The target was a DUF4102 domain-containing protein from Mesorhizobium sp.

Target sequence: MPLTDSACRAAKAENASKKLSDGGGLYLYVPPTGSKAWRMNYRFGGKQKTLSFGPYPRVTLADARALRENAKRALADGVDPAMIKGKTATGRMTASKPLPASGTPDRSRHGFPPMPSGC

Starting nanobody, numbered sequentially along the chain: QVQLVESGGGLAKPGGSLRLSCVATGTDVDIQETGWYRQAPGKDRELVAEIYFLGLTYYADSVKGRFTISRDDAKNAVYLQMSDLKSEDTAVYYCNIVVDDYDSDDPGLKPYWGQGTRVTVSS

The two are predicted to dock like this:
């Protein structure tokens, strides 16, 4: 069932995060503490990837659905929406150069303990 | 795997400015969310600013109009320009990035945190 604004507003998580699906890979991420956020799972280049569209309610349900459709359009064109999302929040900043199909890996690495996640 | 280097903190006078920088090094990362949090003595850590889907930003009400977040994806960097500083902005500021860990057996967005940089605003 698609989400409603009421469901998004009322959603809470107690001990573990929840994902409330709106279809097409779009879901509202609901952590036990902290802000709810829109995310979208998708596949590209044989990998399962995730976009973060932004926090609810700053990004409304309608906004998130529009962003999902833009991402689907990029995927239909063989373009990773993560590259477009990084360039065009408004869909305007990709005109300068087409992106290559794959990125160049960075060779520098160091392990670093993360800060404790919230509760 | 991911390392964050924060800089730009220090002492400022009321009305002054500072620019915080955070650079992710040590790996090629797909940063999905990034932002700044702060923790004042005796208070919980609070979100100050975030930047999401290319230019989509969030600011805490206490900093709107005074702080500007930006990102430079070519450098894996995020910046917080702080202007019109007030004593209430005194805190340790932490950089946060959220990375898509699509290569792992548990794919999803994973948070990474800097060690913190102190900002003190006093006359």
């Amino acid at each position: 069932m698609p989400l409603t604004d009421s469901a998004c507003r009322a959603a809470k998580a107690e001990n573990a995060s929840k994902k409330l699906s709106d279809g097409g890979g779009l879901y509202l991420y609901v952590p036990p503490t902290g802000s709810k956020a829109w995310r979208m799972n998708y596949r590209f280049g044989g990998k399962q990837k995730t976009l973060s569209f932004g926090p609810y309610p700053r990004v409304t349900l309608a906004d998130a659905r529009a962003l999902r459709e833009n991402a689907k359009r990029a995927l239909a064109d063989g373009v990773d929406p993560a590259m477009i999302k990084g360039k065009t929040a408004t869909g305007r900043m990709t005109a300068s150069k087409p992106l290559p199909a794959s990125g160049t890996p960075d060779r520098s690495r160091h392990g670093f303990p993360p800060m404790p996640s919230g509760c | 795997q991911v390392q964050l280097v924060e800089s730009g903190g220090g002492l400022a006078k009321p009305g002054g400015s500072l620019r915080l920088s955070c650079v992710a090094t040590g790996t090629d990362v797909d940063i999905q969310e990034t932002g700044w949090y702060r923790q004042a003595p005796g208070k919980d850590r609070e979100l100050v600013a975030e930047i999401y889907f290319l230019g989509l930003t969030y600011y805490a009400d206490s900093v709107k109009g005074r702080f500007t977040i930006s990102r430079d994806d070519a450098k894996n960097a995020v910046y917080l320009q702080m202007s019109d500083l007030k004593s209430e902005d005194t805190a340790v500021y932490y950089c946060n990035i959220v990375v898509d860990d699509y290569d792992s057996d548990d794919p999803g967005l994973k948070p990474y945190w800097g060690q913190g940089t102190r900002v003190t605003v006093s006359s």

Every structure and outcome here reflects a computed prediction of the interface, not a lab measurement.

## Candidate 1: Gln32→Leu

The binder's Gln32, in CDR1, rested against target Leu51 and hydrogen-bonded to the backbone of target Ser52. With leucine there, the candidate ranked worse than the starting design, which remained the template for further swaps.

Leucine touched target Thr50, Leu51 and Ser52, but the binder shifted and its Asp100 stopped packing against target Lys49 and Thr50. The added nonpolar contact probably could not replace a hydrogen bond to the target strand.

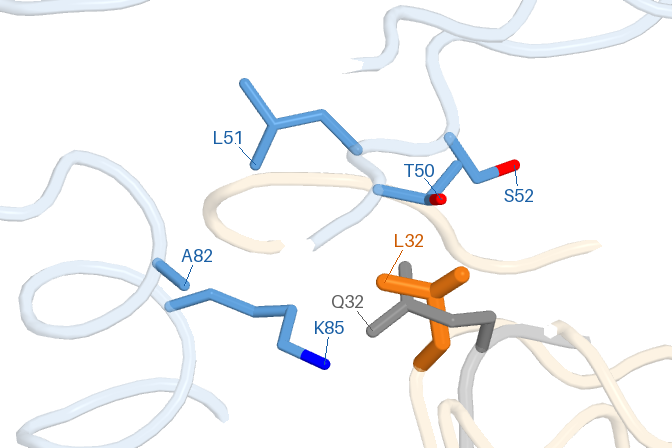
Gln32→Leu near target Thr50, Leu51 and Ser52, with the old side chain gray, the new one orange and target residues blue. Only one of the repeated predictions is pictured each time, with dashes for its possible hydrogen bonds; the text follows the consensus of the predictions, so the two can differ.

## Candidate 2: Gly26→Ser + Tyr52→Val + Pro107→Met

In the template, Gly26 (CDR1) had no consistent partner, Tyr52 (CDR2) lay on target Gly54 and Pro55, and Pro107 (CDR3) grazed target Gln48. The combination scored far below the template.

No reliable complex was predicted. Removing the ring from the target's Gly54 and Pro55 was a plausible cause, though the swaps could not be judged separately.

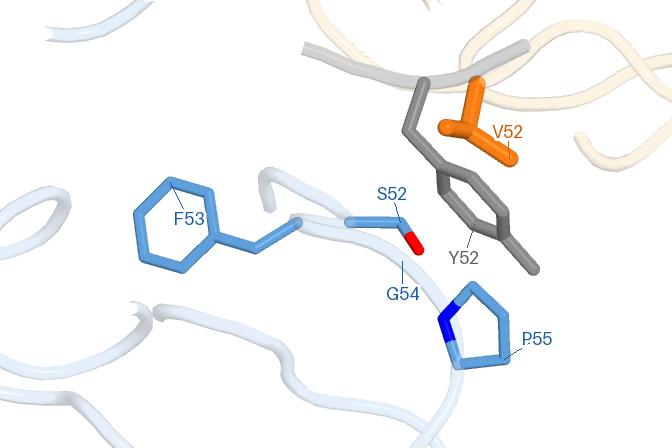
Tyr52→Val beside target Gly54 and Pro55.

## Candidate 3: Gln32→Met + Leu54→Ala + Leu109→Glu

Binder Gln32 held the backbone of target Ser52, Leu54 (CDR2) leaned on target Lys87, and Leu109 (CDR3) sat against target Arg39 and Thr50. This candidate ranked far worse.

Its placement on the target was uncertain. A lost hydrogen bond, lost leucine packing or both may have been responsible.

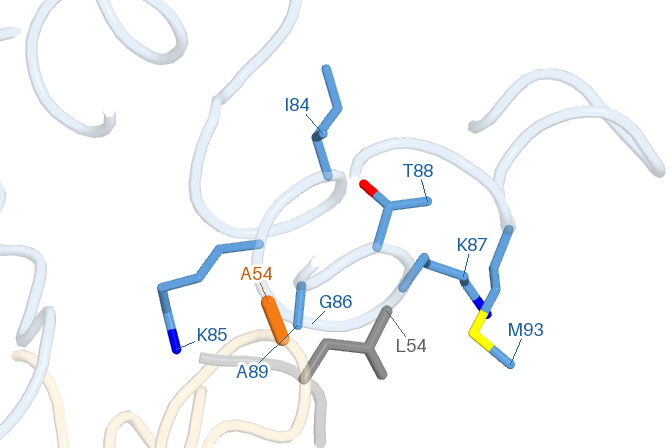
Leu54→Ala laid onto the template's pose, near target Lys85, Gly86 and Lys87.

## Candidate 4: Gly26→Leu

Binder Gly26 had no lasting contact with the target. Leucine scored about level with the template and was not kept.

The pose moved, but the new side chain found no steady partner either, so it probably lay outside the interface.

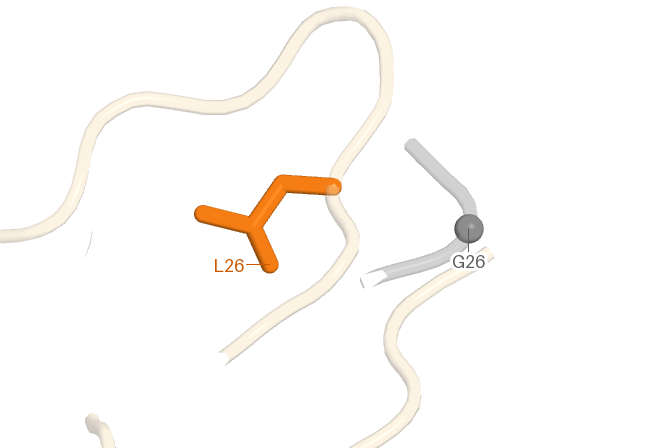
Gly26→Leu, with the old binder laid onto the new pose and no target residue close enough to draw.

## Candidate 5: Asp100→Leu

In CDR3, Asp100 nestled against target Lys49 and Thr50 and hydrogen-bonded to the latter's backbone. The swap dropped the candidate far below the template.

The prediction settled on no dependable pose. Leucine branches much like aspartate but its side chain cannot hydrogen-bond, which suggested that the polar tip mattered.

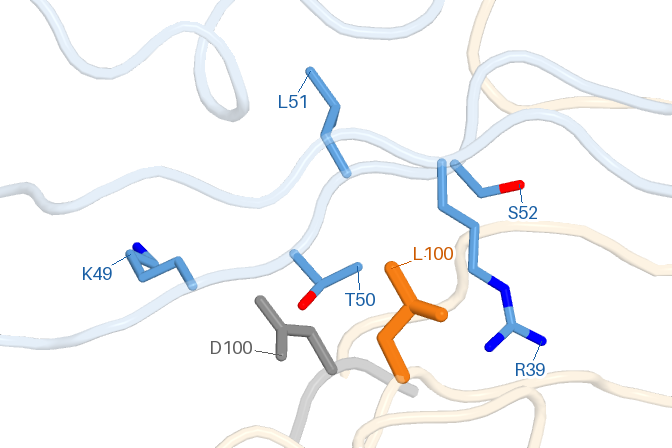
Asp100→Leu beside target Lys49 and Thr50.

## Candidate 6: Glu33→Arg

Glu33, in CDR1, touched target Ser52 and formed a hydrogen bond with it. Arginine ranked far worse.

There was no trustworthy complex to inspect. A longer, positive side chain may have been crowded here, or repelled by the target's nearby Arg39.

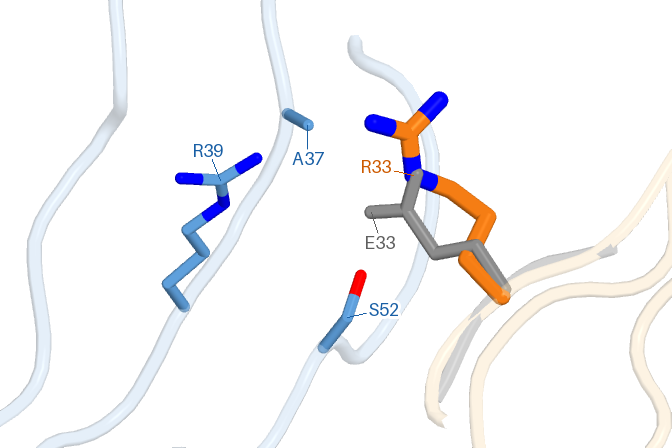
Glu33→Arg laid onto the template's pose, with target Ala37, Arg39 and Ser52.

## Candidate 7: Tyr52→Thr

Binder Tyr52, which covered target Gly54 and Pro55, was now swapped alone. The result scored far below the template.

The binder could no longer be placed with confidence. Glycine and proline offer a shallow surface that suits a flat ring, and threonine was probably too small to cover it.

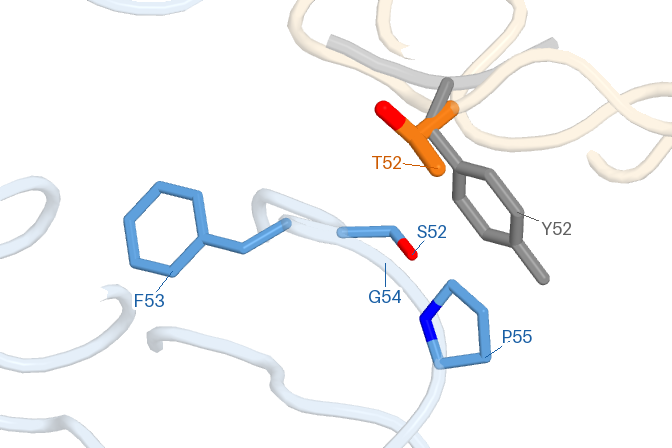
Tyr52→Thr laid onto the template's pose, by target Gly54 and Pro55.

## Candidate 8: Tyr102→Arg

Tyr102, in CDR3, lay along target Lys47 and Lys49. The ranking was essentially unchanged, and the template stayed.

Arginine brought a positive charge close to target Lys49. In the shifted pose, binder Asp103 lost its salt bridge to target Lys47 and binder Asp100 its packing on target Thr50, while the backbone of binder Gly108 gained a hydrogen bond to that threonine. The gain may have offset the losses.

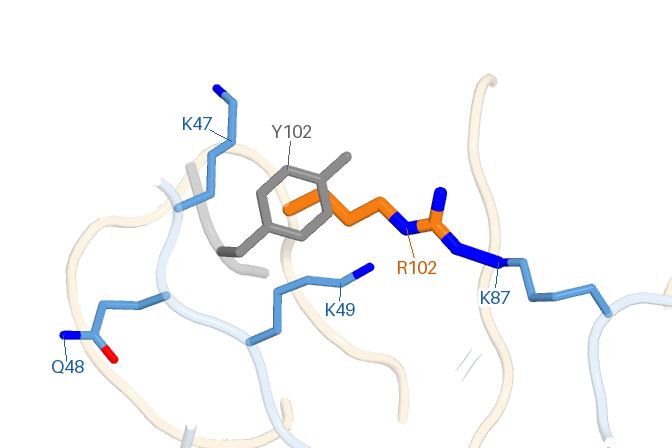
Tyr102→Arg near target Lys47, Gln48 and Lys49.

## Candidate 9: Glu33→Gln

This swap removed the charge from binder Glu33, a hydrogen-bond partner of target Ser52. It ranked on a par with the template and was not carried forward.

Glutamine kept the hydrogen bond, though the pose moved and the packing on that serine was lost. On this template, a negative charge seemed dispensable.

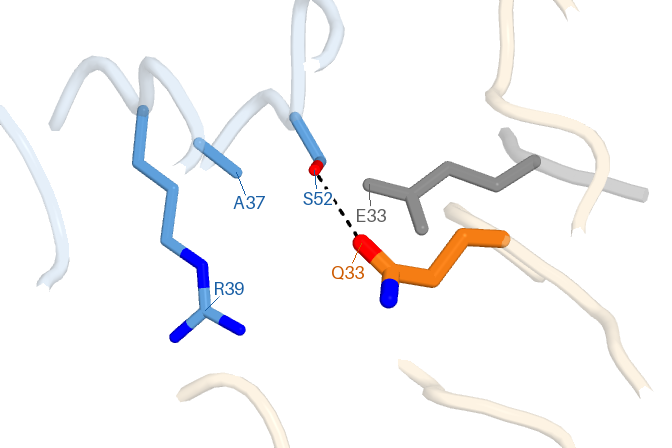
Glu33→Gln with target Ala37, Arg39 and Ser52.

## Candidate 10: Asp100→Asn

Binder Asp100, which contacted target Lys49 and Thr50, became its neutral amide. The candidate scored about the same, leaving the template in place.

Asparagine lost the packing but still bonded to the backbone of target Thr50. The binder shifted, and its Asp103 lost the salt bridge to target Lys47. Set beside leucine, this result pointed to the hydrogen bond as more important than the charge.

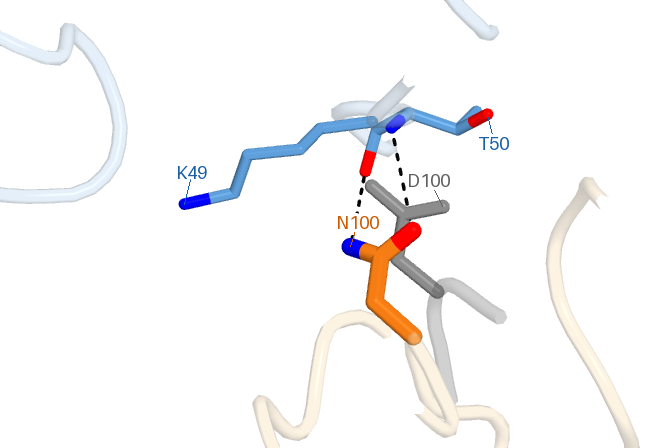
Asp100→Asn by target Lys49 and Thr50, with the old binder laid onto the new pose.

## Candidate 11: Val98→Ala

Val98, near the start of CDR3, made no regular contact with the target. Alanine ranked far better, and this candidate became the template.

Alanine itself only brushed target Arg39, but the binder resettled. Its framework Tyr37 met target Gly34, and its Pro107 packed against target Gln48 and made a backbone hydrogen bond to target Lys19. Target Lys47 lost both binder Tyr102's packing and binder Asp103's salt bridge. The smaller side chain probably gave the loop room to seat differently.

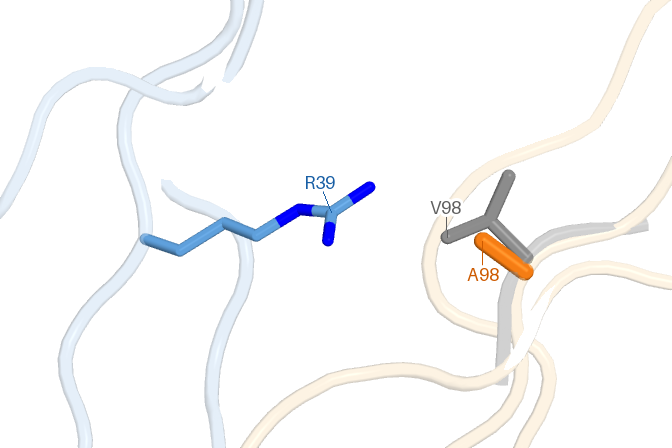
Val98→Ala near target Arg39, with the old binder laid onto the new pose.

## Candidate 12: Tyr102→Trp

In the Ala98 template, binder Tyr102 rested on target Lys49. Tryptophan scored below that template.

It kept the lysine contact, but the pose changed and binder Pro107 lost its hydrogen bond to target Lys19. The bulkier ring may have nudged CDR3 out of position.

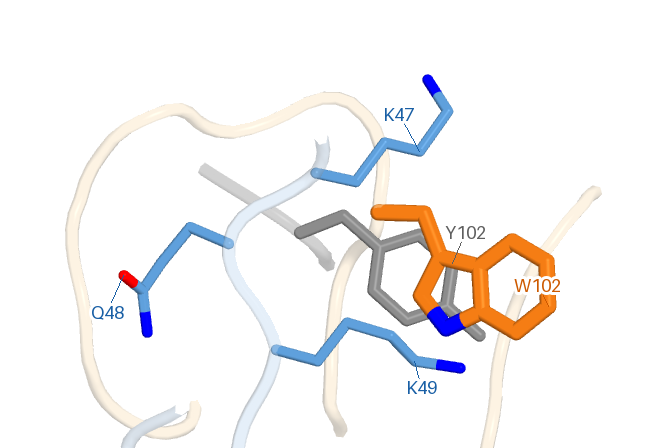
Tyr102→Trp near target Lys47, Gln48 and Lys49.

## Candidate 13: Tyr52→His

Histidine replaced the binder tyrosine lying over target Gly54 and Pro55. The candidate ranked worse.

Both contacts survived in a shifted pose. A smaller, more polar ring apparently did part of tyrosine's job, where threonine on the earlier template had not sustained a clear pose at all.

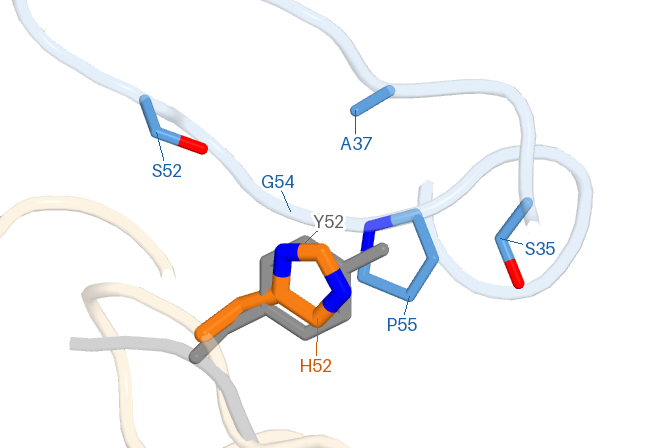
Tyr52→His near target Ser52, Gly54 and Pro55.

## Candidate 14: Gln32→Ser + Glu33→Gln + Tyr52→Phe

Binder Gln32 and Glu33 both hydrogen-bonded to target Ser52, and Glu33 by now also formed a salt bridge with target Arg39. Binder Tyr52 still covered target Gly54 and Pro55. Together, the swaps scored far below the template.

No convincing arrangement emerged. Serine may have been too short to reach the target backbone, and glutamine, though tolerated earlier, could not keep the salt bridge. The effect of removing tyrosine's hydroxyl could not be separated out.

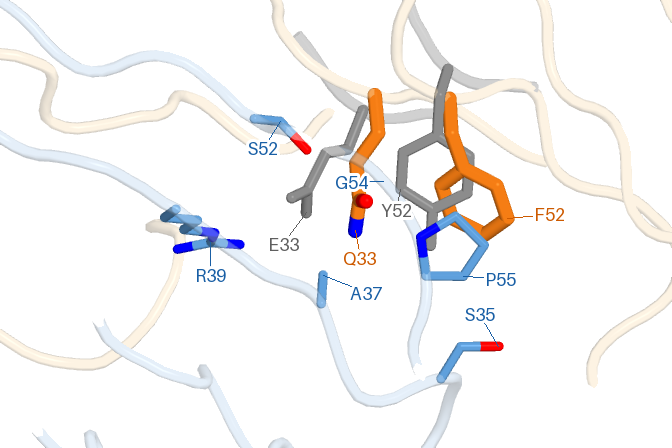
Tyr52→Phe + Glu33→Gln laid onto the template's pose, with target Arg39, Ser52, Gly54 and Pro55.

## Candidate 15: Val29→Ile

Val29, in CDR1, had no stable partner on the target. Isoleucine scored above the template and was carried forward with Ala98.

It made no steady contact either, although binder Tyr102 regained its packing on target Lys47. The contacts explained little here, but the extra carbon may have improved packing within the binder.

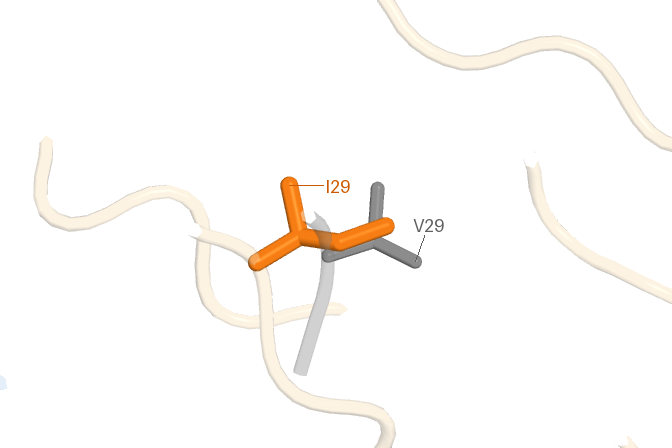
Val29→Ile, with no target residue close enough to draw.

## Candidate 16: Gln32→Asn + Leu54→Tyr + Leu56→Met

Binder Gln32 engaged target Leu51 and Ser52. In CDR2, Leu54 touched target Phe53 and Lys87, while Leu56 skimmed target Phe53 through Pro55, Arg58 and Val59. This set ranked far worse.

The predicted complex was too uncertain to read. Shortening the glutamine could have broken its hydrogen bond, or the tyrosine could have crowded the target loop, but neither swap was tried alone.

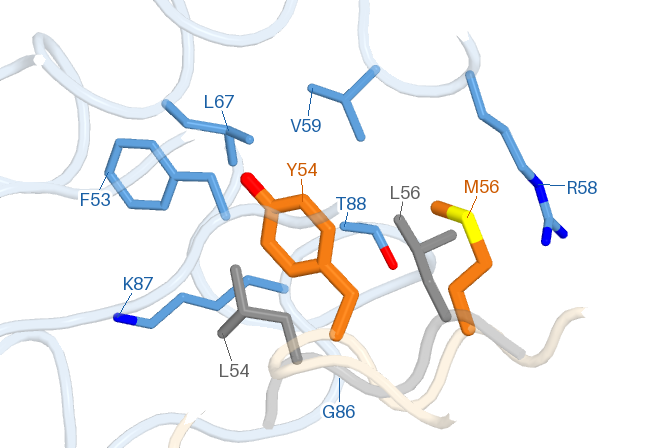
Leu54→Tyr + Leu56→Met laid onto the template's pose, near target Phe53, Arg58, Val59 and Lys87.

## Candidate 17: Phe53→Leu + Leu54→Glu + Ser104→Asn

The binder's Phe53 (CDR2) lay against target Leu51, Ala82 and Lys85, and its Leu54 against target Phe53 and Lys87. Ser104 (CDR3) only grazed target Arg43 and Gln48. The candidate ranked better and became the template.

In the shifted pose, binder Leu53 rested on target Lys87. Binder Glu54 hydrogen-bonded to the backbone of target Gly86, Lys87 and Thr88 and to the Thr88 side chain, while binder Asn104 bonded to the backbone of target Gln48. Binder Leu47, Glu50 and Leu56 gained contacts with target Gly34, Ser35 and Pro55, respectively, and binder Asp73 lost a salt bridge to target Lys85. A carboxylate suits a loop's exposed backbone NH groups, so Glu54 plausibly helped, but the credit belonged to the swaps as a set.

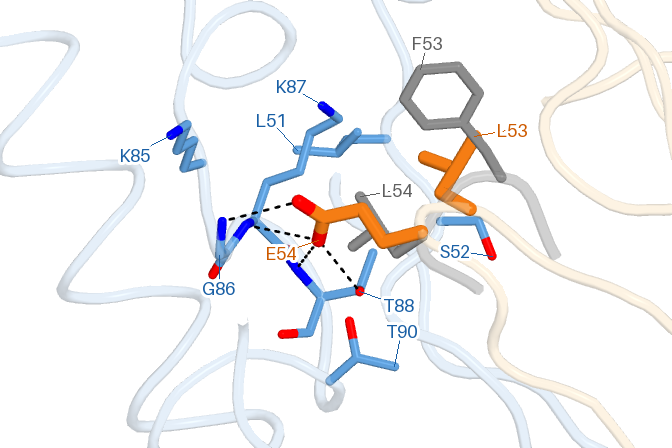
Leu54→Glu + Phe53→Leu near target Gly86, Lys87 and Thr88, with the old binder laid onto the new pose.

## What the predictions favored

Candidate 17 was the best overall, carrying Val29→Ile + Phe53→Leu + Leu54→Glu + Val98→Ala + Ser104→Asn. It ranked far better than the start, and its interface was predicted with confidence.

Final sequence: QVQLVESGGGLAKPGGSLRLSCVATGTDIDIQETGWYRQAPGKDRELVAEIYLEGLTYYADSVKGRFTISRDDAKNAVYLQMSDLKSEDTAVYYCNIAVDDYDNDDPGLKPYWGQGTRVTVSS

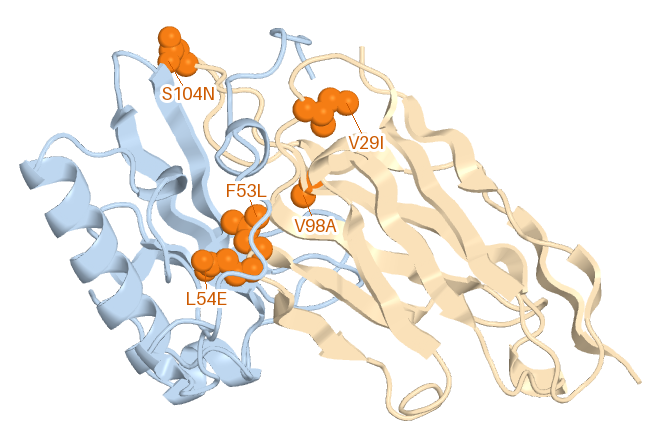
The final complex, with the target pale blue, the binder pale orange and side chains that differ from the start as orange spheres.

The predictions favored polar side chains along the target strand from Gln48 to Ser52: glutamine at binder position 32, glutamate at 33 near target Arg39, and aspartate at 100. The matching amides were tolerated at 33 and 100 on the starting template. Over target Gly54 and Pro55, they favored a broad ring at binder position 52, with tyrosine the best of those tried.

Binder Leu53, Glu54 and Asn104 were favored as a group, engaging the target's Gly86 to Thr88 loop and its Gln48 backbone, while binder Leu109 stayed against target Arg39 and Thr50. Binder positions with little direct contact counted too, with a small alanine preferred at 98 and isoleucine at 29.

The swaps to avoid in the binder, by these predictions, were leucine at 32 or 100, arginine at 33, threonine or histidine at 52, and tryptophan at 102.